# Side-chain changes in a nanobody against a DUF4286 family protein

The target is a DUF4286 family protein from a Bacteroidota bacterium.

Target sequence: MRIYAVRVELEAEIAEAWQRWMVHTHIPEVLQTGYFRGHRFGEVVEPPPPAGYRTFLVLYEAASAESLQAYLEKEAPRLRAAYPPEFQGRFRAERWVWEMR

Starting nanobody, numbered sequentially along the chain: QVQLVESGGGLVQAGGSLRLSCAASGYTSSILVYGWYRQAPGKERELVAGINREDDRTYYADSVKGRFTISRDNAKNTVYLQMNSLKPEDTAVYYCAAVALLGRLKLYWGQGTQVTVSS

Computed backbone of the complex, before any changes:
Amino acid sequence: MRIYAVRVELEAEIAEAWQRWMVHTHIPEVLQTGYFRGHRFGEVVEPPPPAGYRTFLVLYEAASAESLQAYLEKEAPRLRAAYPPEFQGRFRAERWVWEMR
Amino acid sequence: QVQLVESGGGLVQAGGSLRLSCAASGYTSSILVYGWYRQAPGKERELVAGINREDDRTYYADSVKGRFTISRDNAKNTVYLQMNSLKPEDTAVYYCAAVALLGRLKLYWGQGTQVTVSS
């Protein structure tokens, strides 16, 4: 099983609005693509974020390597482009794909 | 949990129209997004259109933009897909789906309804 992991470091002052948007809009729209069977979402406690920032991790469980590749090619660009303007320039994201052992 | 029942599928000639309906029941106030998907024989299931339950955000696949319209009636817990200017390549089983927050986010599927567009 492939895990698509997204780590988001964002300015602390937008963190509550961003979390609300993630839970009520973004994650539902990602799941709606049908390429994932599950997800986990949480705030990173350790290591602590830089001062003035908060860090979150989203894990998406892809059904297969083919499903994840299709998501990254067909859907991810539009979902990344749909980020609200009020968050632009105030966060950064890192992404991993790993294989569950 | 959340149950979804599609209706309105059938046989139609190219250039024609159909309106699909999806009635939701069970914990419907927890639904955040609705979607219509389709799967043609030998093809992967694809998201055709989506709509958020609480605002006017919609999504359309490029292949259906300008021809299909998704809408909802929250009082009836129903989502619709108006399909105009139908083409033979629109032939597929159409599925209703919803993402709902019931402690955690989950994706729920209907059983599907067949749409066949003849030349």

All structures and binding outcomes here are computed predictions, not measurements.

## Step 1: G50N and L101I

Together, G50N and L101I are expected to weaken binding. The binder's Gly50 (CDR2) only grazes target Gln32, and its Leu101 (CDR3) lies at the fringe of target Val23 and His24. The variant has no reliable docked structure, so neither change can be singled out. The starting design remains the running best.

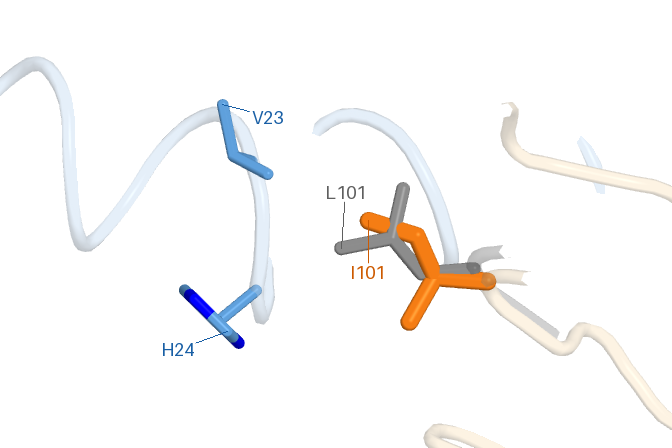
L101I near target Val23 and His24, with the old side chain gray, the new one orange and target residues blue. Dashes in these pictures mark polar contacts in a single prediction; only those that persist from model to model count as bonds in the text.

## Step 2: L105Y and L107N

With L105Y and L107N in place, the target is predicted to be engaged better than by the running best. In CDR3, Leu105 rests against target Ile27, Pro28, Leu31 and His39. Tyrosine keeps that packing and adds a hydrogen bond to the backbone of target Val23, while Asn107 gives up leucine's faint touch on target Leu31. The new bond is a plausible cause, though the changes are not separated. Both carry forward.

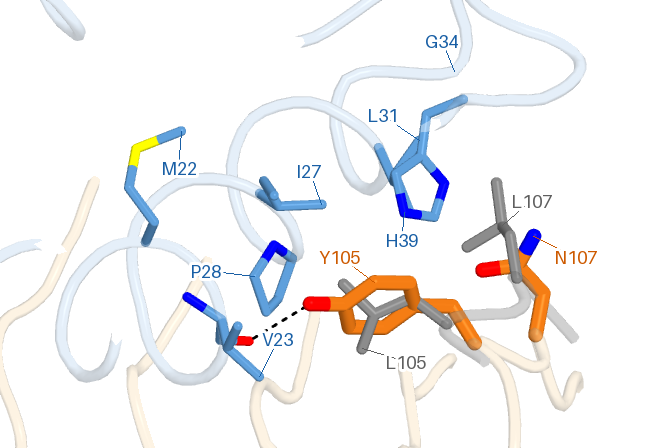
L105Y and L107N with target Val23, Ile27, Pro28, Leu31 and His39.

## Step 3: E54D and Y59L

E54D and Y59L in the binder: likely a far poorer binder than the running best. In CDR2, Glu54 skims target His24 and Thr25, while Tyr59 lies against target Arg78. Aromatic rings stack well on arginine, so losing the ring may be the cost, but the variant cannot be placed reliably enough to check. Both changes are dropped.

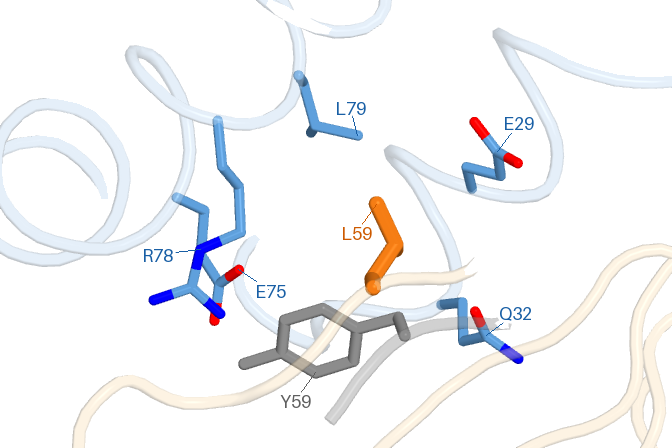
Y59L with target Glu29, Gln32, Glu75, Arg78 and Leu79.

## Step 4: D55S

With D55S, affinity for the target will probably increase. Neither aspartate nor serine at this CDR2 position holds a lasting target contact. Nearby, the binder's Arg57 picks up packing against target Thr25 and a hydrogen bond to the backbone of target Ala82, while the binder's Asn52 loses its hydrogen bond to target Glu29. The effect looks indirect, perhaps through loop shape or reduced negative charge. Ser55 is kept.

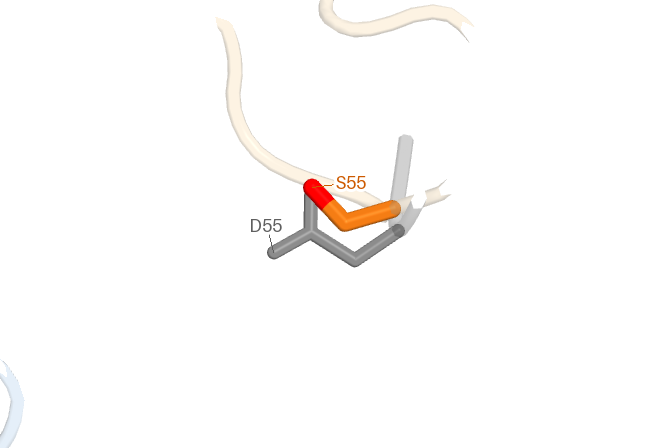
D55S, with no target residue close enough to draw.

## Step 5: G35E and R57Y

G35E with R57Y is expected to weaken binding greatly, and no dependable complex emerges. Tyrosine cannot reproduce the salt bridge from the binder's Arg57 to target Glu29. Glutamate also adds bulk and charge in CDR1, where Gly35 sits just beside target Gln32. Either could be responsible, and neither is kept.

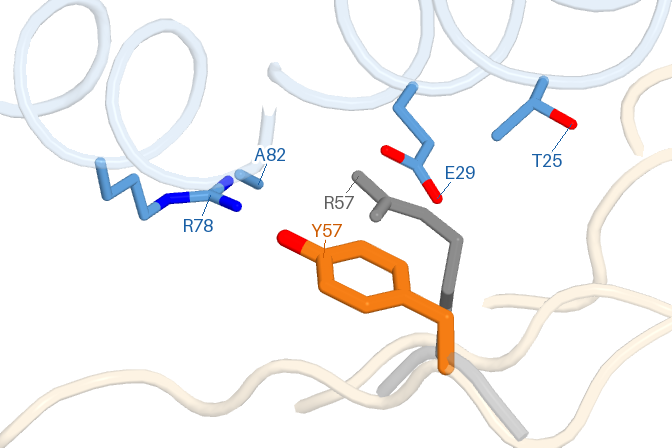
R57Y, laid onto the earlier design's pose, with target Thr25, Glu29, Arg78 and Ala82.

## Step 6: G50T

With G50T in place, the target is predicted to be engaged far worse than by the running best. The binder's glycine hardly meets target Gln32, yet threonine leaves the binding mode unresolved. Together with step 1, this suggests there is little room for a side chain here, or that the backbone needs glycine's flexibility. Gly50 stays.

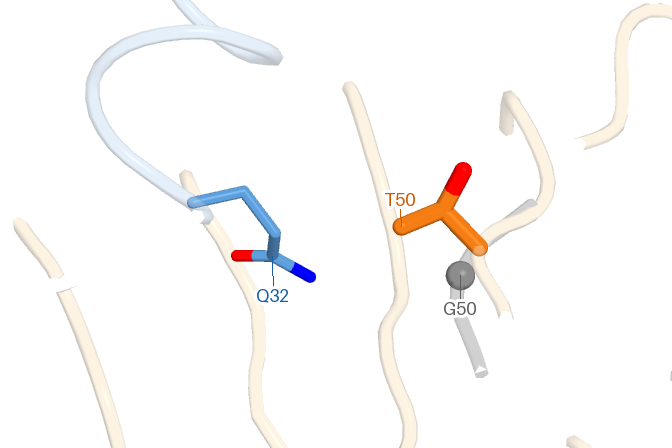
G50T beside target Gln32.

## Step 7: N52S

N52S in the binder: likely a poorer binder than the running best. Asn52 in CDR2 brushes target His24, Thr25 and Glu29, whereas the shorter serine makes no persistent contact. The amide may supply useful polar reach or support the loop, so Asn52 is retained.

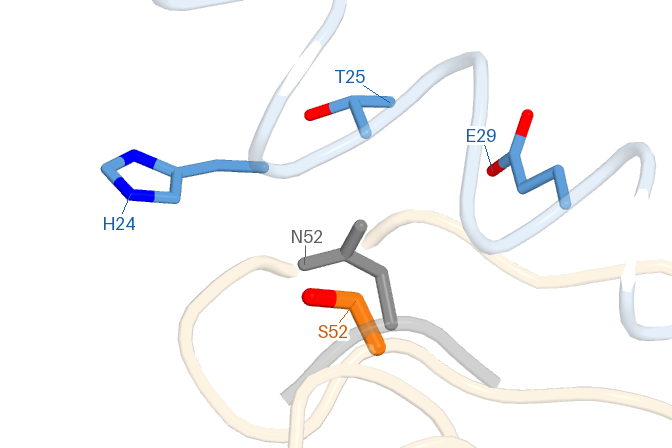
N52S near target His24, Thr25 and Glu29.

## Step 8: Y34L

With Y34L, affinity will probably stay about where it is. This CDR1 residue hydrogen-bonds to target Gln32 through its backbone, which leucine does too, so the ring seems dispensable. The binder's Asn52 regains its bond to target Glu29, and its Arg57 lets go of target Thr25 and Ala82. That reverses the shifts of step 4 at no clear cost, so they probably do not explain that gain alone. The running best keeps Tyr34.

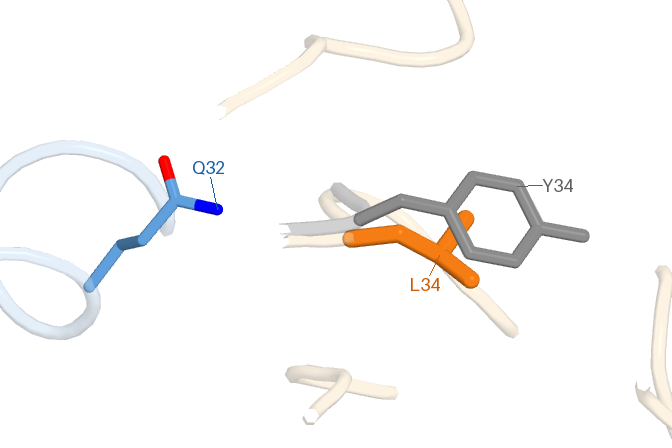
Y34L beside target Gln32.

## Step 9: N52V and Y59D

N52V with Y59D is expected to weaken binding sharply, leaving no trustworthy docking. Valine removes the binder's amide near target Glu29, and aspartate removes the ring that lies on target Arg78. Aspartate might seem a natural partner for arginine, but it is short, and target Glu75 is also nearby. The individual effects are unknown, and both changes are discarded.

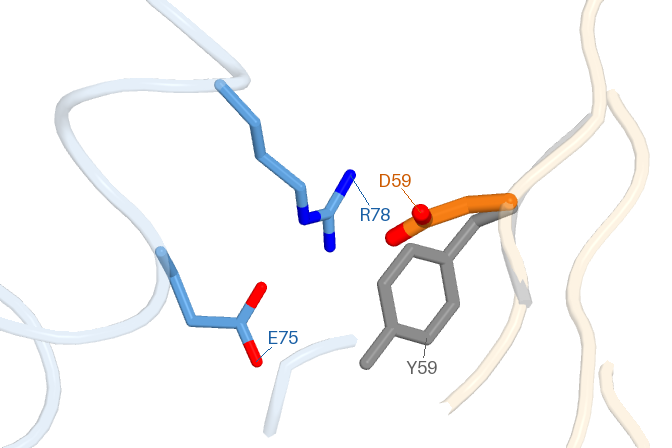
Y59D, laid onto the earlier design's pose, with target Glu75 and Arg78.

## Step 10: G50R and Y105R

With G50R and Y105R in place, the target is predicted to be engaged much worse than by the running best, with no settled orientation. Arginine at binder position 105 would bring charge to the largely nonpolar patch that tyrosine covers. However, step 6 shows that replacing Gly50 can be very costly by itself. Neither change goes forward.

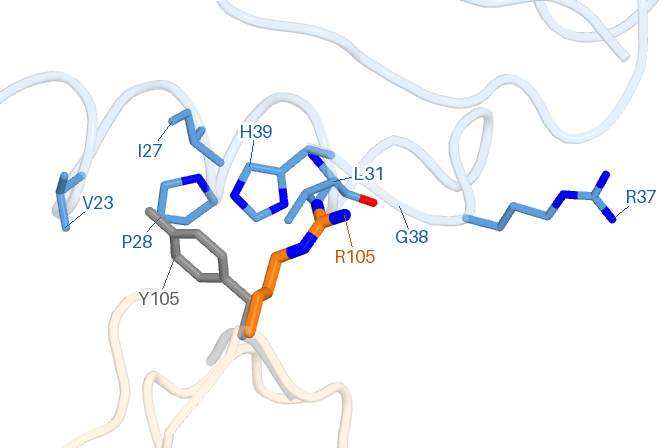
Y105R, laid onto the earlier design's pose, with target Val23, Ile27, Pro28, Leu31, Arg37 and His39.

## Step 11: L32Y

L32Y in the binder: likely a much poorer binder than the running best. Leu32 in CDR1 nestles against target His24 and Pro28, and with tyrosine there the complex is no longer modelled convincingly. A rigid aromatic ring may fit this stretch of helix badly. Leu32 stays.

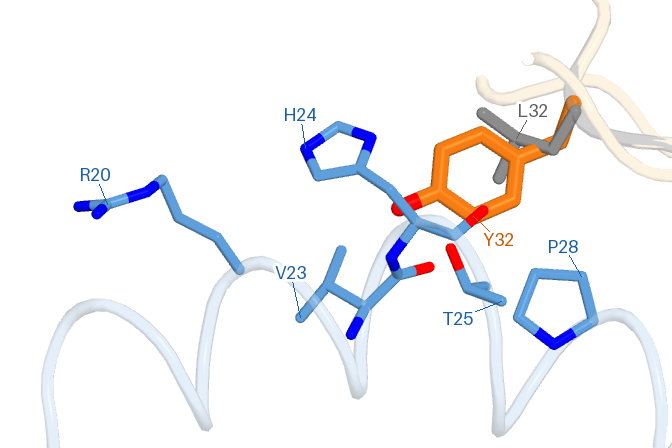
L32Y, laid onto the earlier design's pose, with target Arg20, Val23, His24, Thr25 and Pro28.

## Step 12: V33I and V99I

With V33I and V99I, affinity will probably increase substantially. In CDR1, Ile33 keeps valine's contacts with target Pro28 and Gln32 and also reaches Glu29. In CDR3, Val99 touches only target Pro28 in the running best, while Ile99 covers Leu31 and Gln32 as well. Each isoleucine adds a carbon while keeping valine's branching, which plausibly fills gaps against the helix. The credit cannot be divided, and both join the running best.

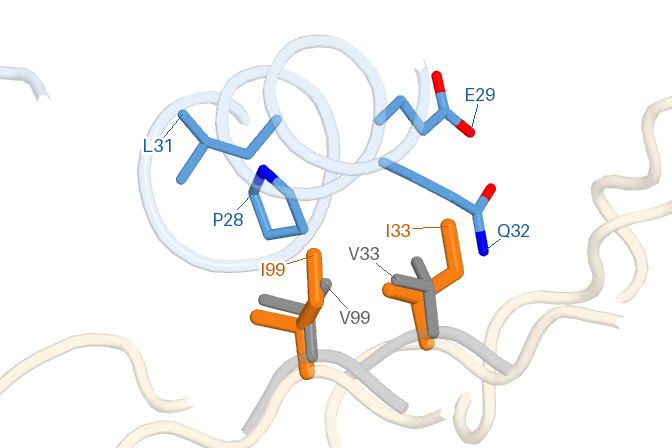
V33I and V99I with target Pro28, Glu29, Leu31 and Gln32.

## Step 13: L32H

L32H is expected to weaken binding severely. The binder's Leu32 lies on target His24 and Pro28, but histidine turns up elsewhere, hydrogen-bonding to target Glu75 and leaning on Glu75 and Arg78. The binder's Arg57 loses target Thr25, and its Ile99 loses target Pro28. This suggests a displaced binder, with the new bond failing to repay the lost packing. The change is dropped.

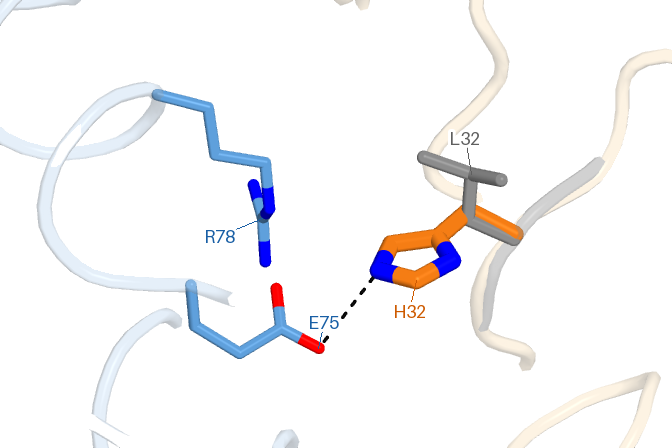
L32H, with the old binder laid onto the new pose, near target Glu75 and Arg78.

## Step 14: I33Y and I99V

With I33Y and I99V in place, the target is predicted to be engaged far worse than by the running best, and the docking becomes uncertain. Both binder isoleucines lie against target Pro28 and Gln32. Earlier designs dock well with Val99, so crowding by Tyr33 is the likelier disruption, though the smaller valine may also cost packing. Both isoleucines remain.

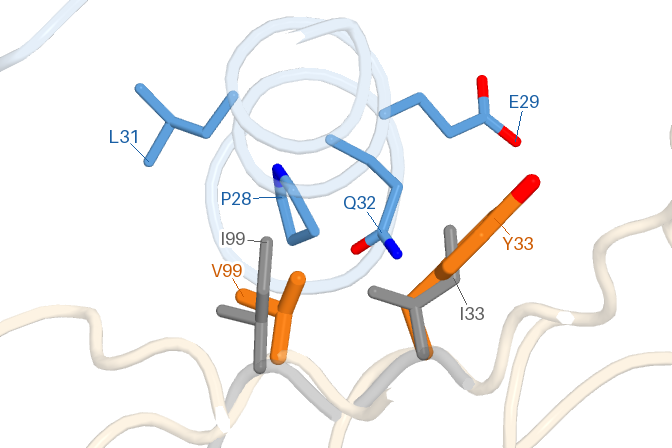
I33Y and I99V with target Pro28, Glu29, Leu31 and Gln32.

## Step 15: G35R and Y105L

G35R and Y105L in the binder: likely a far poorer binder than the running best, with no credible complex. Leucine cannot make Tyr105's hydrogen bond to target Val23, but the starting design docks with Leu105. Suspicion therefore falls more on Arg35 near target Gln32. Since the variant with oppositely charged Glu35 also fares badly, size may be the problem. Both changes are set aside.

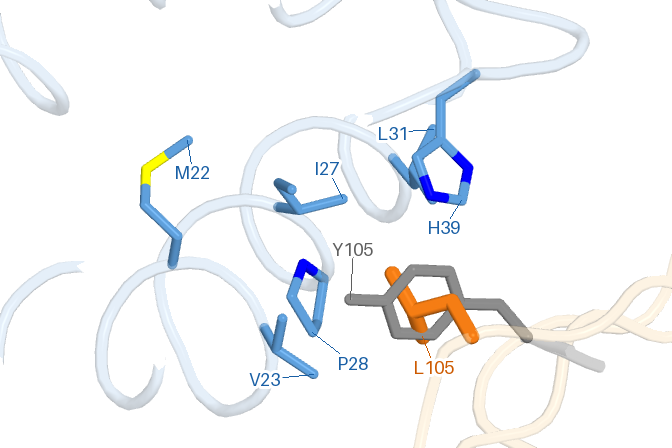
Y105L with target Met22, Val23, Ile27, Pro28, Leu31 and His39.

## Step 16: L32I and R57K

With L32I and R57K, affinity will probably decrease steeply. The binder's Ile32 still meets target His24 and Pro28. Its Lys57 keeps the salt bridge to target Glu29, but rests against that residue instead of Thr25. Such modest differences do not explain so large a drop, though leucine's exact shape or arginine's broad guanidinium group may matter. Neither change is kept.

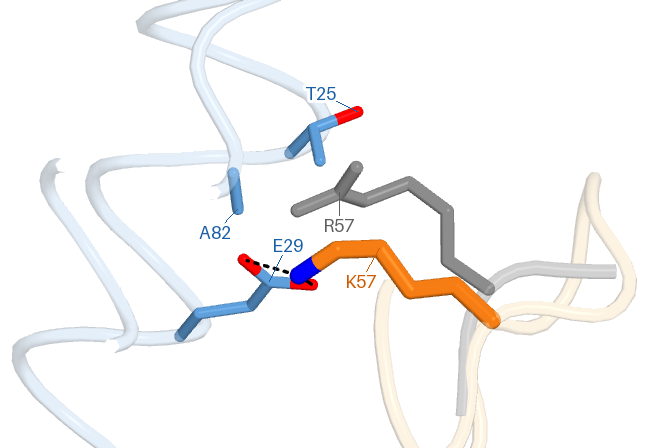
R57K with target Thr25, Glu29 and Ala82.

## What this target wants from a binder

The best design overall comes from step 12 and carries V33I, D55S, V99I, L105Y and L107N. It has a confidently modelled interface and is predicted to bind far better than the starting nanobody.

Final sequence: QVQLVESGGGLVQAGGSLRLSCAASGYTSSILIYGWYRQAPGKERELVAGINRESDRTYYADSVKGRFTISRDNAKNTVYLQMNSLKPEDTAVYYCAAIALLGRYKNYWGQGTQVTVSS

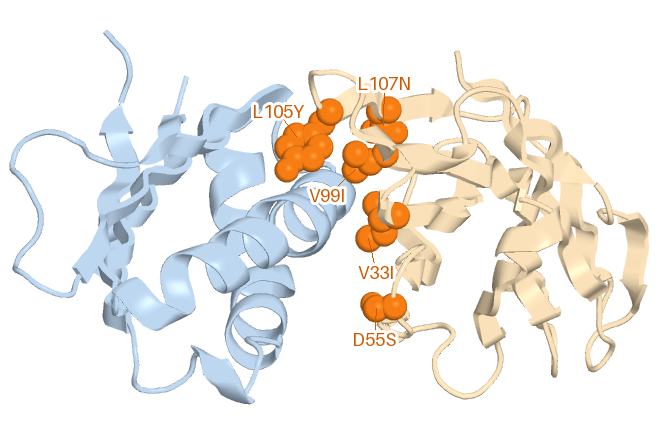
The final complex, with the target pale blue, the binder pale orange and side chains that differ from the start as orange spheres.

The predictions favor close, nonpolar packing along the target helix around Pro28, Leu31 and Gln32. The binder supplies this through Leu32, Ile33 and Ile99, with Tyr105 adding both packing and a hydrogen bond to the backbone of target Val23. Target Gln32 is also held by the backbone of binder position 34, where tyrosine and leucine do about equally well, and by the unvaried framework residues Tyr37 and Leu47.

In CDR2, the predictions favor Arg57 opposite target Glu29, Tyr59 against target Arg78, asparagine at 52 and serine over aspartate at 55. The evidence for Arg57 and Tyr59 comes only from paired changes.

They disfavor rings at binder position 32, probably a ring at 33, and replacing Gly50 or, less certainly, Gly35. Those glycines hardly contact the target, yet every variant that replaces either is predicted to bind worse.